Substitutions in a minibinder against a DUF951 protein

The target is a DUF951 domain-containing protein from Chloroflexota.

Target sequence: MQPMQFEIGDRLRLRKKHPCGNFDWEVVRLGADIGLRCEKCGRRILLPRSEVERRVKQVLPRLPQAETDPFDEE

Starting binder: GELDIDFDALSPDEIASVRQYDEEDRGWLALEDLLEEKIKKIKSKEDRKKFIRKFIKFIRKYFGFWSPDFLDMVIKFLEEEYLN

In silico complex, binder last:
Amino acid sequence: MQPMQFEIGDRLRLRKKHPCGNFDWEVVRLGADIGLRCEKCGRRILLPRSEVERRVKQVLPRLPQAETDPFDEE
Amino acid sequence: GELDIDFDALSPDEIASVRQYDEEDRGWLALEDLLEEKIKKIKSKEDRKKFIRKFIKFIRKYFGFWSPDFLDMVIKFLEEEYLN
Repeated sequence: MQPMQFEIGDRLRLRKKHPCGNFDWEVVRLGADIGLRCEKCGRRILLPRSEVERRVKQVLPRLPQAETDPFDEE
Repeated sequence: GELDIDFDALSPDEIASVRQYDEEDRGWLALEDLLEEKIKKIKSKEDRKKFIRKFIKFIRKYFGFWSPDFLDMVIKFLEEEYLN
């Protein structure tokens, strides 16, 4: 069952702005709950997959060099 | 009354639904959903500002257990988004 596919490193724009002013989150944890990290301030949340799907406005392109080509820390 | 003023921001059930989250960042997402639902019903810009000022006092009262840095960030966010 894969109604929504998330991978570590995916980037999601949520409908609502984080209090730090940013909309964009990186997926940093997978499972029954999805871990998201705010790309501006670094704060993290865990949300059920259904809540992530309800809140996502746009799935953003992954950062190709951060995903597959070790450049720094990987 | 005092209870009616603070209570009009959220009902006890709504407060409990936000407080169920141990992590403040997740609690804020639930609280923000409720805020937006309520503020959409307020047509006057001036009444929205009055509501937001009350809502900020409400957050300090009922979610003062959030970390000071996070609480401050949320309050500044509300001021910038709705009071400026």

All structures and outcomes here are computed predictions, untested by experiment.

Trial 1. With R26→P and E32→P in the starting binder, affinity for the target is predicted to fall sharply. Both residues sit in helix 1, where R26 rests against target L47 and E32 against target K16, and the variant has no reliable placement. Proline lacks the backbone NH that a helix needs for hydrogen bonding, so two of them probably distort the helix. The starting binder remains the working design.

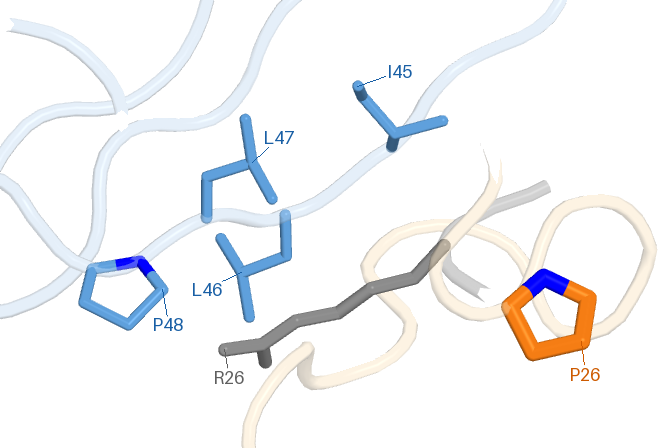
R26→P near target I45, L46, L47 and P48, with the old side chain gray, the new one orange and target residues blue. In every panel, a dashed line is a polar contact in that particular model; the text counts only contacts that most of the models share.

Trial 2. L29→F appears to impair predicted binding. In helix 1, leucine touches target L47 and R55. Phenylalanine keeps both, adds target L14, W25 and I45, and makes a backbone hydrogen bond to R55. However, binder D33 now lies close to target E51, and repulsion between these acids may offset the extra packing.

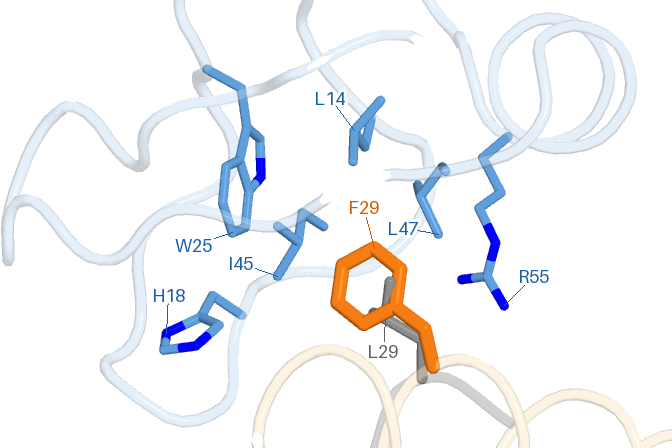
L29→F among target L14, W25, I45, L47 and R55.

Trial 3. The D25→E variant's modelled affinity rises above that of the working design. The helix 1 aspartate lies against target R43 and I45 and forms a salt bridge with R43. Glutamate preserves all this while also touching target H18 and hydrogen bonding to it. Its extra methylene probably supplies the reach to serve both partners. E25 joins the working design.

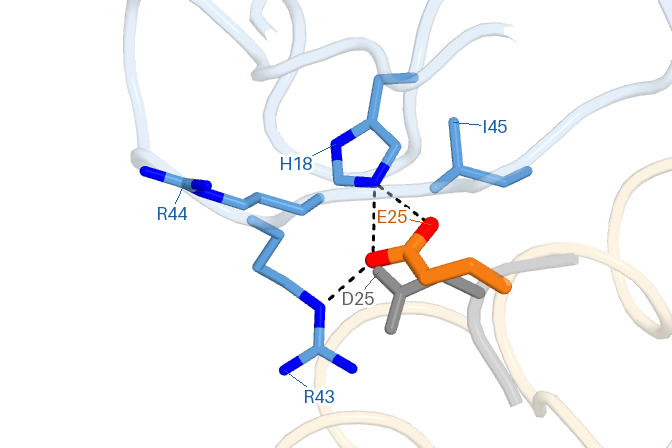
D25→E beside target H18, R43 and I45.

Trial 4. The combination of D33→N, M73→A and V74→T appears highly detrimental to predicted binding. D33 in helix 1 forms salt bridges with target K16, R54 and R55. In helix 3, M73 covers target P19, C20 and R43, and V74 also meets P19. The variant cannot be placed with confidence, plausibly because it gives up a charge and hydrophobic packing at once.

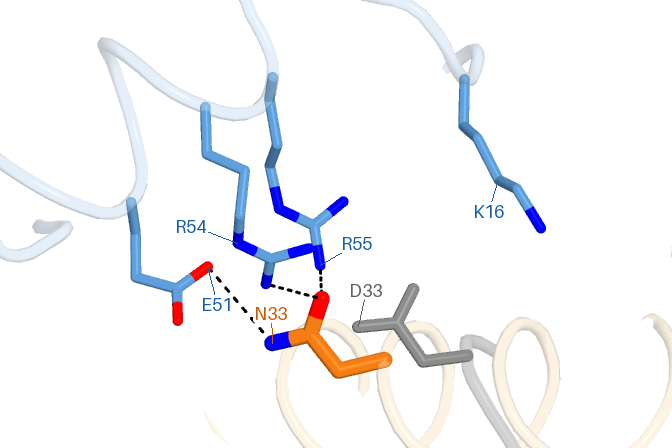
D33→N near target K16, E51, R54 and R55.

Trial 5. With E25→I and L29→W, affinity is expected to drop steeply. Isoleucine cannot reproduce the polar bonds from E25 to target H18 and R43, and tryptophan may be too bulky for leucine's place against target I45, L47 and R55. No dependable complex emerges, and either substitution could be responsible.

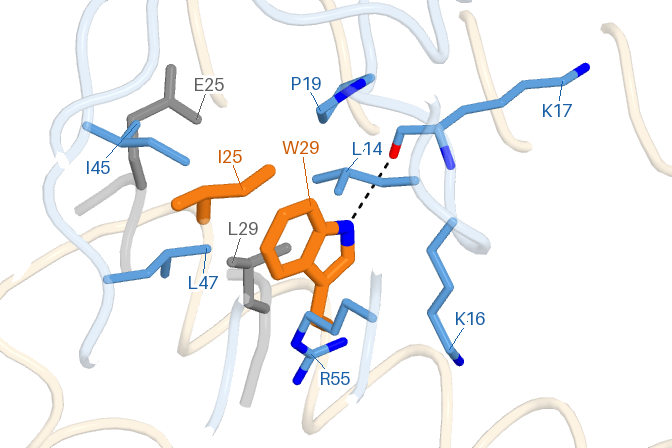
L29→W and E25→I near target K16, P19, I45, L47 and R55.

Trial 6. E23→R appears to have little effect on modelled binding. This helix 1 glutamate only grazes target I45 and L46, and arginine finds no lasting partner, which suggests a peripheral position. Binder D33 also loses its salt bridge to target R54, at no evident cost. The working design keeps E23.

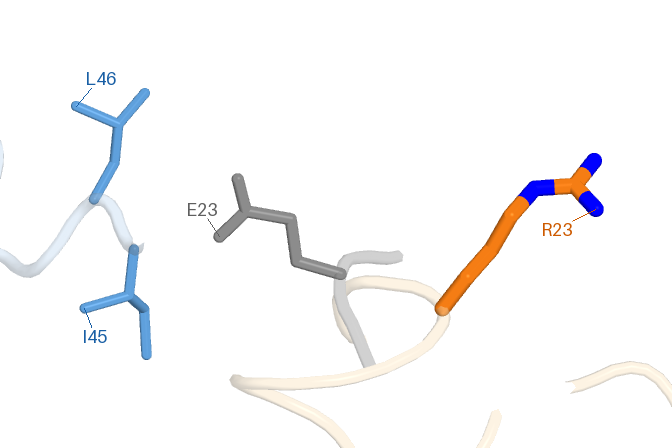
E23→R beside target I45 and L46.

Trial 7. With E24→F, L29→I and E36→D, the variant's predicted affinity sinks far below that of the working design. All three lie in helix 1. Position 24 loses its salt bridge to target R43, while position 29 keeps target L47 and R55 but loses I45. The shorter acid at 36 still pairs with target K16 but no longer lies against it. Each substitution removes something, so the loss cannot be assigned to one.

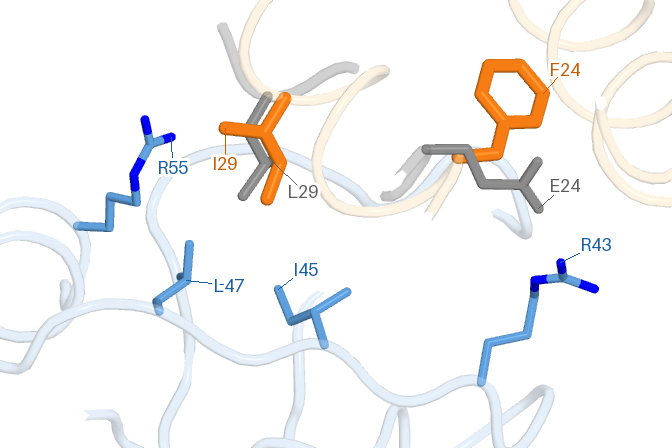
L29→I and E24→F near target R43, I45, L47 and R55.

Trial 8. E25→Y appears severely detrimental to computed binding. Glutamate bonds to both target H18 and R43, whereas the tyrosine variant has no trustworthy bound arrangement. A large, neutral ring probably suits neither the space nor the positive charge here.

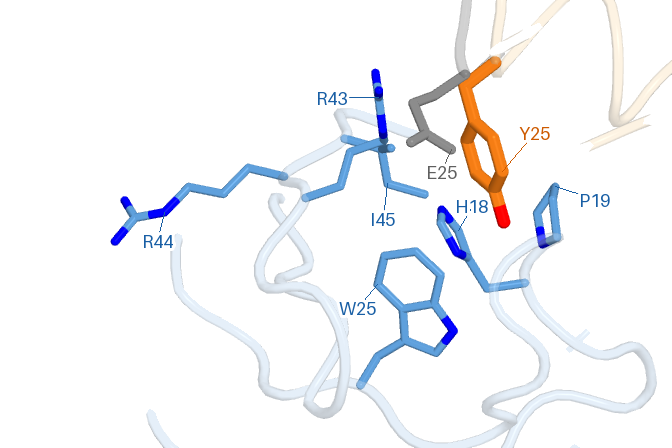
E25→Y among target H18, P19, W25, R43 and I45.

Trial 9. With F77→L, affinity is predicted to stay about the same. Either side chain reaches from helix 3 to target K17 and P19, and in the variant binder F70 picks up P19 as well. Hydrophobic contact seems sufficient here without an aromatic ring. Binder D33 also ends up near the like-charged target E51. The working design retains F77.

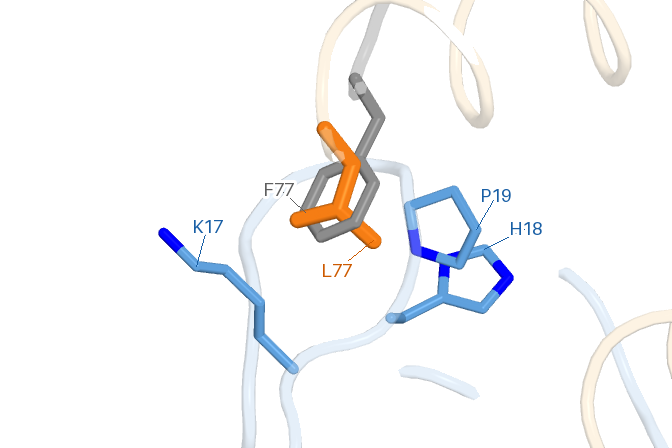
F77→L against target K17, H18 and P19.

Trial 10. Together, E25→K, D33→E and E81→Q appear to impair predicted binding greatly. All three original acids form salt bridges: E25 with target R43, D33 with target K16, R54 and R55, and E81, in helix 3, with target K17. The substitutions reverse the first charge, extend the second and neutralize the third. No reliable complex is obtained to show which matters most.

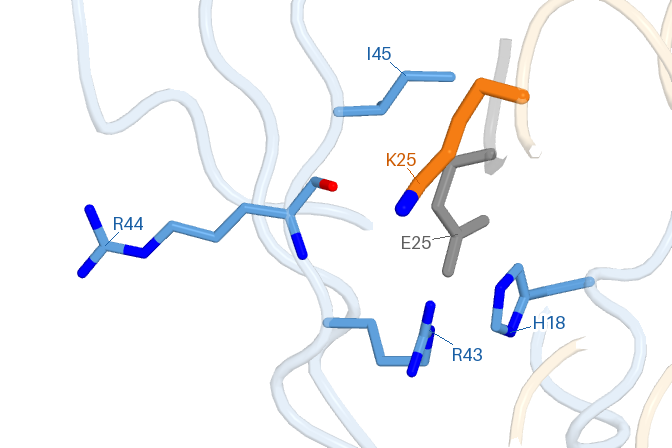
E25→K near target H18, R43 and I45, with the variant laid onto the earlier design's pose.

Trial 11. The computed affinity of the L29→Y, E36→P and E81→I variant falls far below that of the working design. Tyrosine retains leucine's partners and adds a backbone hydrogen bond to target R55. However, the salt bridges from positions 36 and 81 to target K16 and K17 disappear, and binder D33 sits near target E51. Proline may also disturb helix 1.

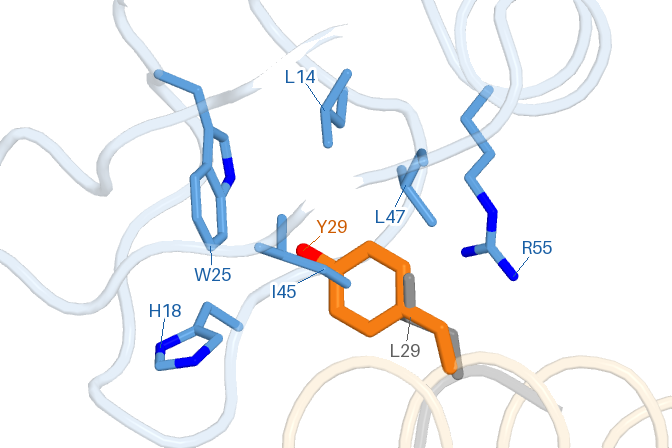
L29→Y among target L14, W25, I45, L47 and R55.

Trial 12. E25→K alone appears strongly detrimental to modelled binding. It replaces the acid that bonds to target H18 and R43 with a positive group that R43 probably repels, and the binder's placement becomes uncertain. This substitution is thus enough for a loss like that in trial 10, though the other two there need not be harmless.

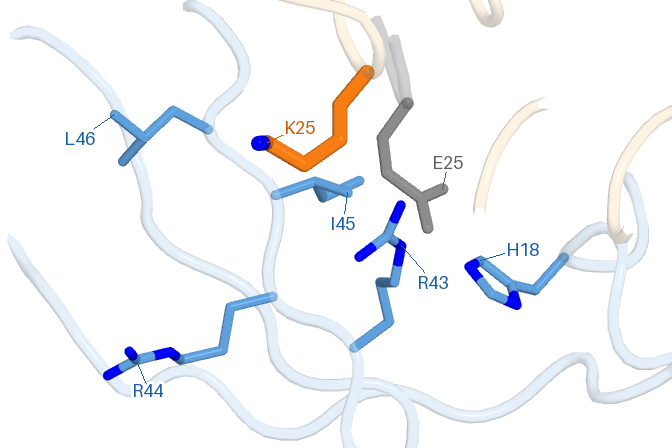
E25→K beside target H18, R43, R44 and I45.

Trial 13. With R26→E and D33→M, affinity is expected to decrease substantially. Position 26 sheds a positive charge near target R55 and trades its contact with target L47 for a hydrogen bond to the backbone of L46. Methionine at 33 merely brushes target R55, where aspartate paired with K16, R54 and R55. Losing those salt bridges is the likelier cause, though it is not tested alone.

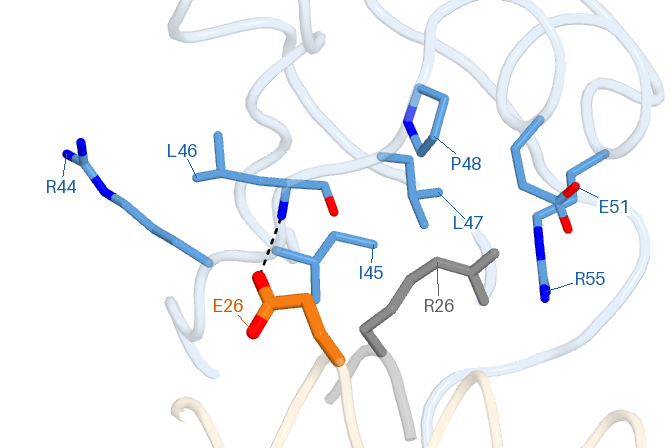
R26→E near target L46, L47, E51 and R55.

Trial 14. D8→K with V18→I appears to leave predicted binding essentially unchanged. Position 8 is in a loop and 18 in helix 1, and neither holds a consistent contact with the target before or after. Neither substitution is carried forward.

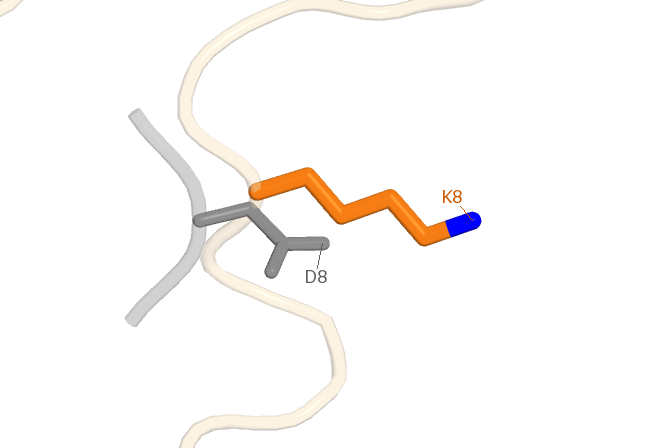
D8→K, with no target residue close enough to be drawn.

Trial 15. The E32→I variant's predicted affinity drops below that of the working design. Both side chains lie against target K16, so the contacts do not explain the difference. Possibly a greasy, beta-branched residue fits poorly in a helix beside this lysine.

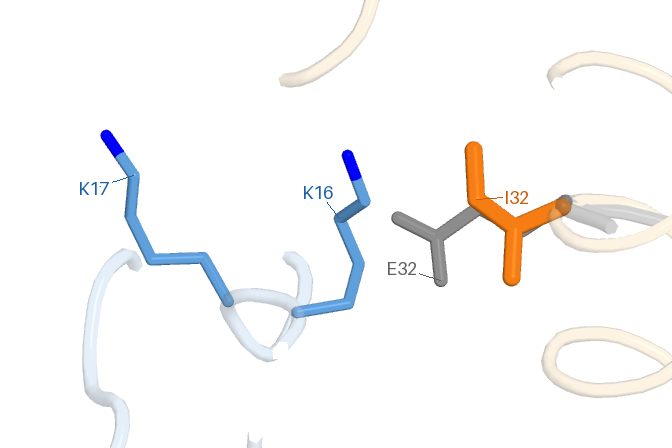
E32→I beside target K16 and K17.

Trial 16. The pair E24→L and F77→Y appears very detrimental to computed binding. Leucine loses the salt bridge to target R43 and gains nothing in return, while tyrosine keeps the contacts with target K17 and P19. As in trial 7, this points toward the acid at 24, although a cost from the new hydroxyl cannot be excluded.

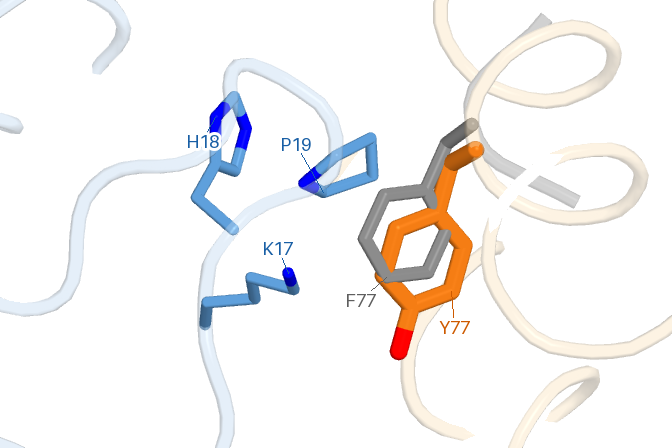
F77→Y against target K17, H18 and P19.

Trial 17. With D6→E and E32→S, affinity is predicted to increase. Loop position 6 has no stable target contact in either form. Serine still touches target K16, and binder L29 now reaches that lysine too. A small polar residue may leave room that glutamate and isoleucine do not, although its effect is not separated from D6→E. Both enter the working design.

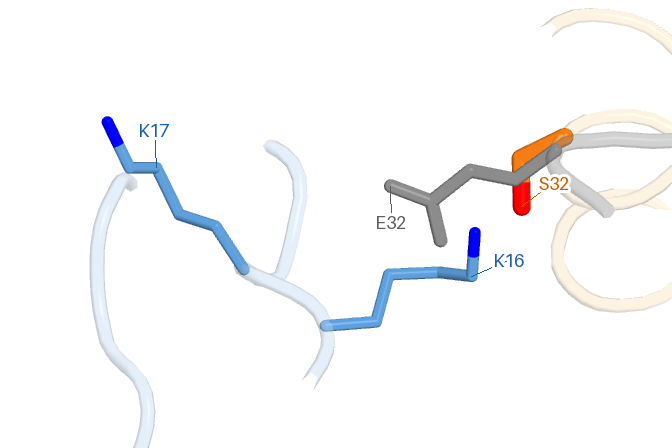
E32→S beside target K16 and K17.

Trial 18. Together, V18→I, Y21→Q and D22→Y appear to improve modelled binding. None of these helix 1 positions had a persistent contact, but the binder shifts and all three engage. I18 meets target R44 and P70. Q21 lies against target R43 and hydrogen bonds to the backbone of R44. Y22 covers target R44, I45 and L46 and hydrogen bonds to D69. Since I18 found no partner in trial 14, its contacts probably depend on its new neighbors or the shift. All three are kept.

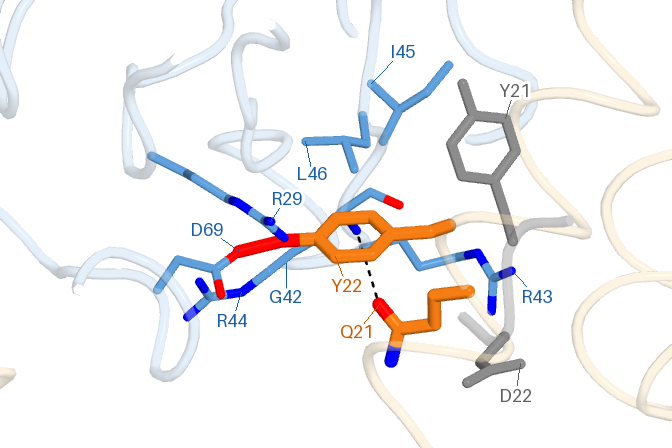
D22→Y and Y21→Q near target R43, R44, I45, L46 and D69, with the old binder laid onto the new pose.

The best design overall carries D6→E, V18→I, Y21→Q, D22→Y, D25→E and E32→S. It is predicted to bind far better than the starting binder, with a confidently modelled interface.

Final binder: GELDIEFDALSPDEIASIRQQYEEERGWLALSDLLEEKIKKIKSKEDRKKFIRKFIKFIRKYFGFWSPDFLDMVIKFLEEEYLN

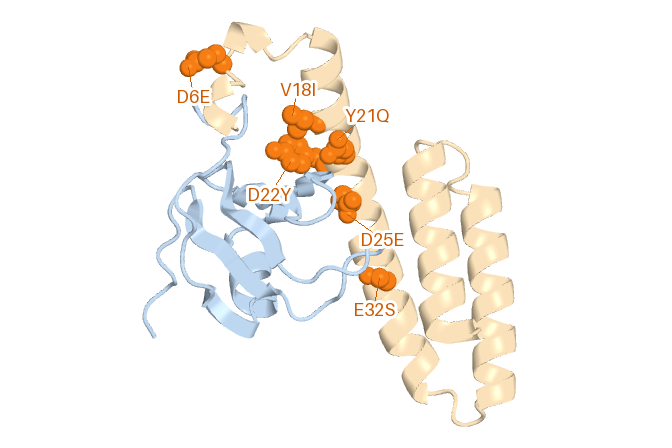
The final complex, with the target pale blue, the binder pale orange and side chains that differ from the start as orange spheres.

For this target, the predictions favor acids facing its basic residues, arranged around a hydrophobic center. The clearest preference is glutamate at binder position 25, reaching target H18 and R43. Combined substitutions also support acids at 24, 33, 36 and 81, which pair with target R43, K16, R55 and K17. Leucine is favored at 29, against target I45 and L47, while nonpolar residues at 73, 74 and 77 cover target P19.

Serine suits position 32 and hydrogen bonds to target K16 in the final complex. Binder I18, Q21 and Y22, as a group, extend the interface along the target's R43–L46 strand to the D69–P70 loop. The predictions argue against lysine or tyrosine at 25, isoleucine at 32, prolines in helix 1, removal of the salt-bridging acids, and aromatics at 29, even when they add contacts.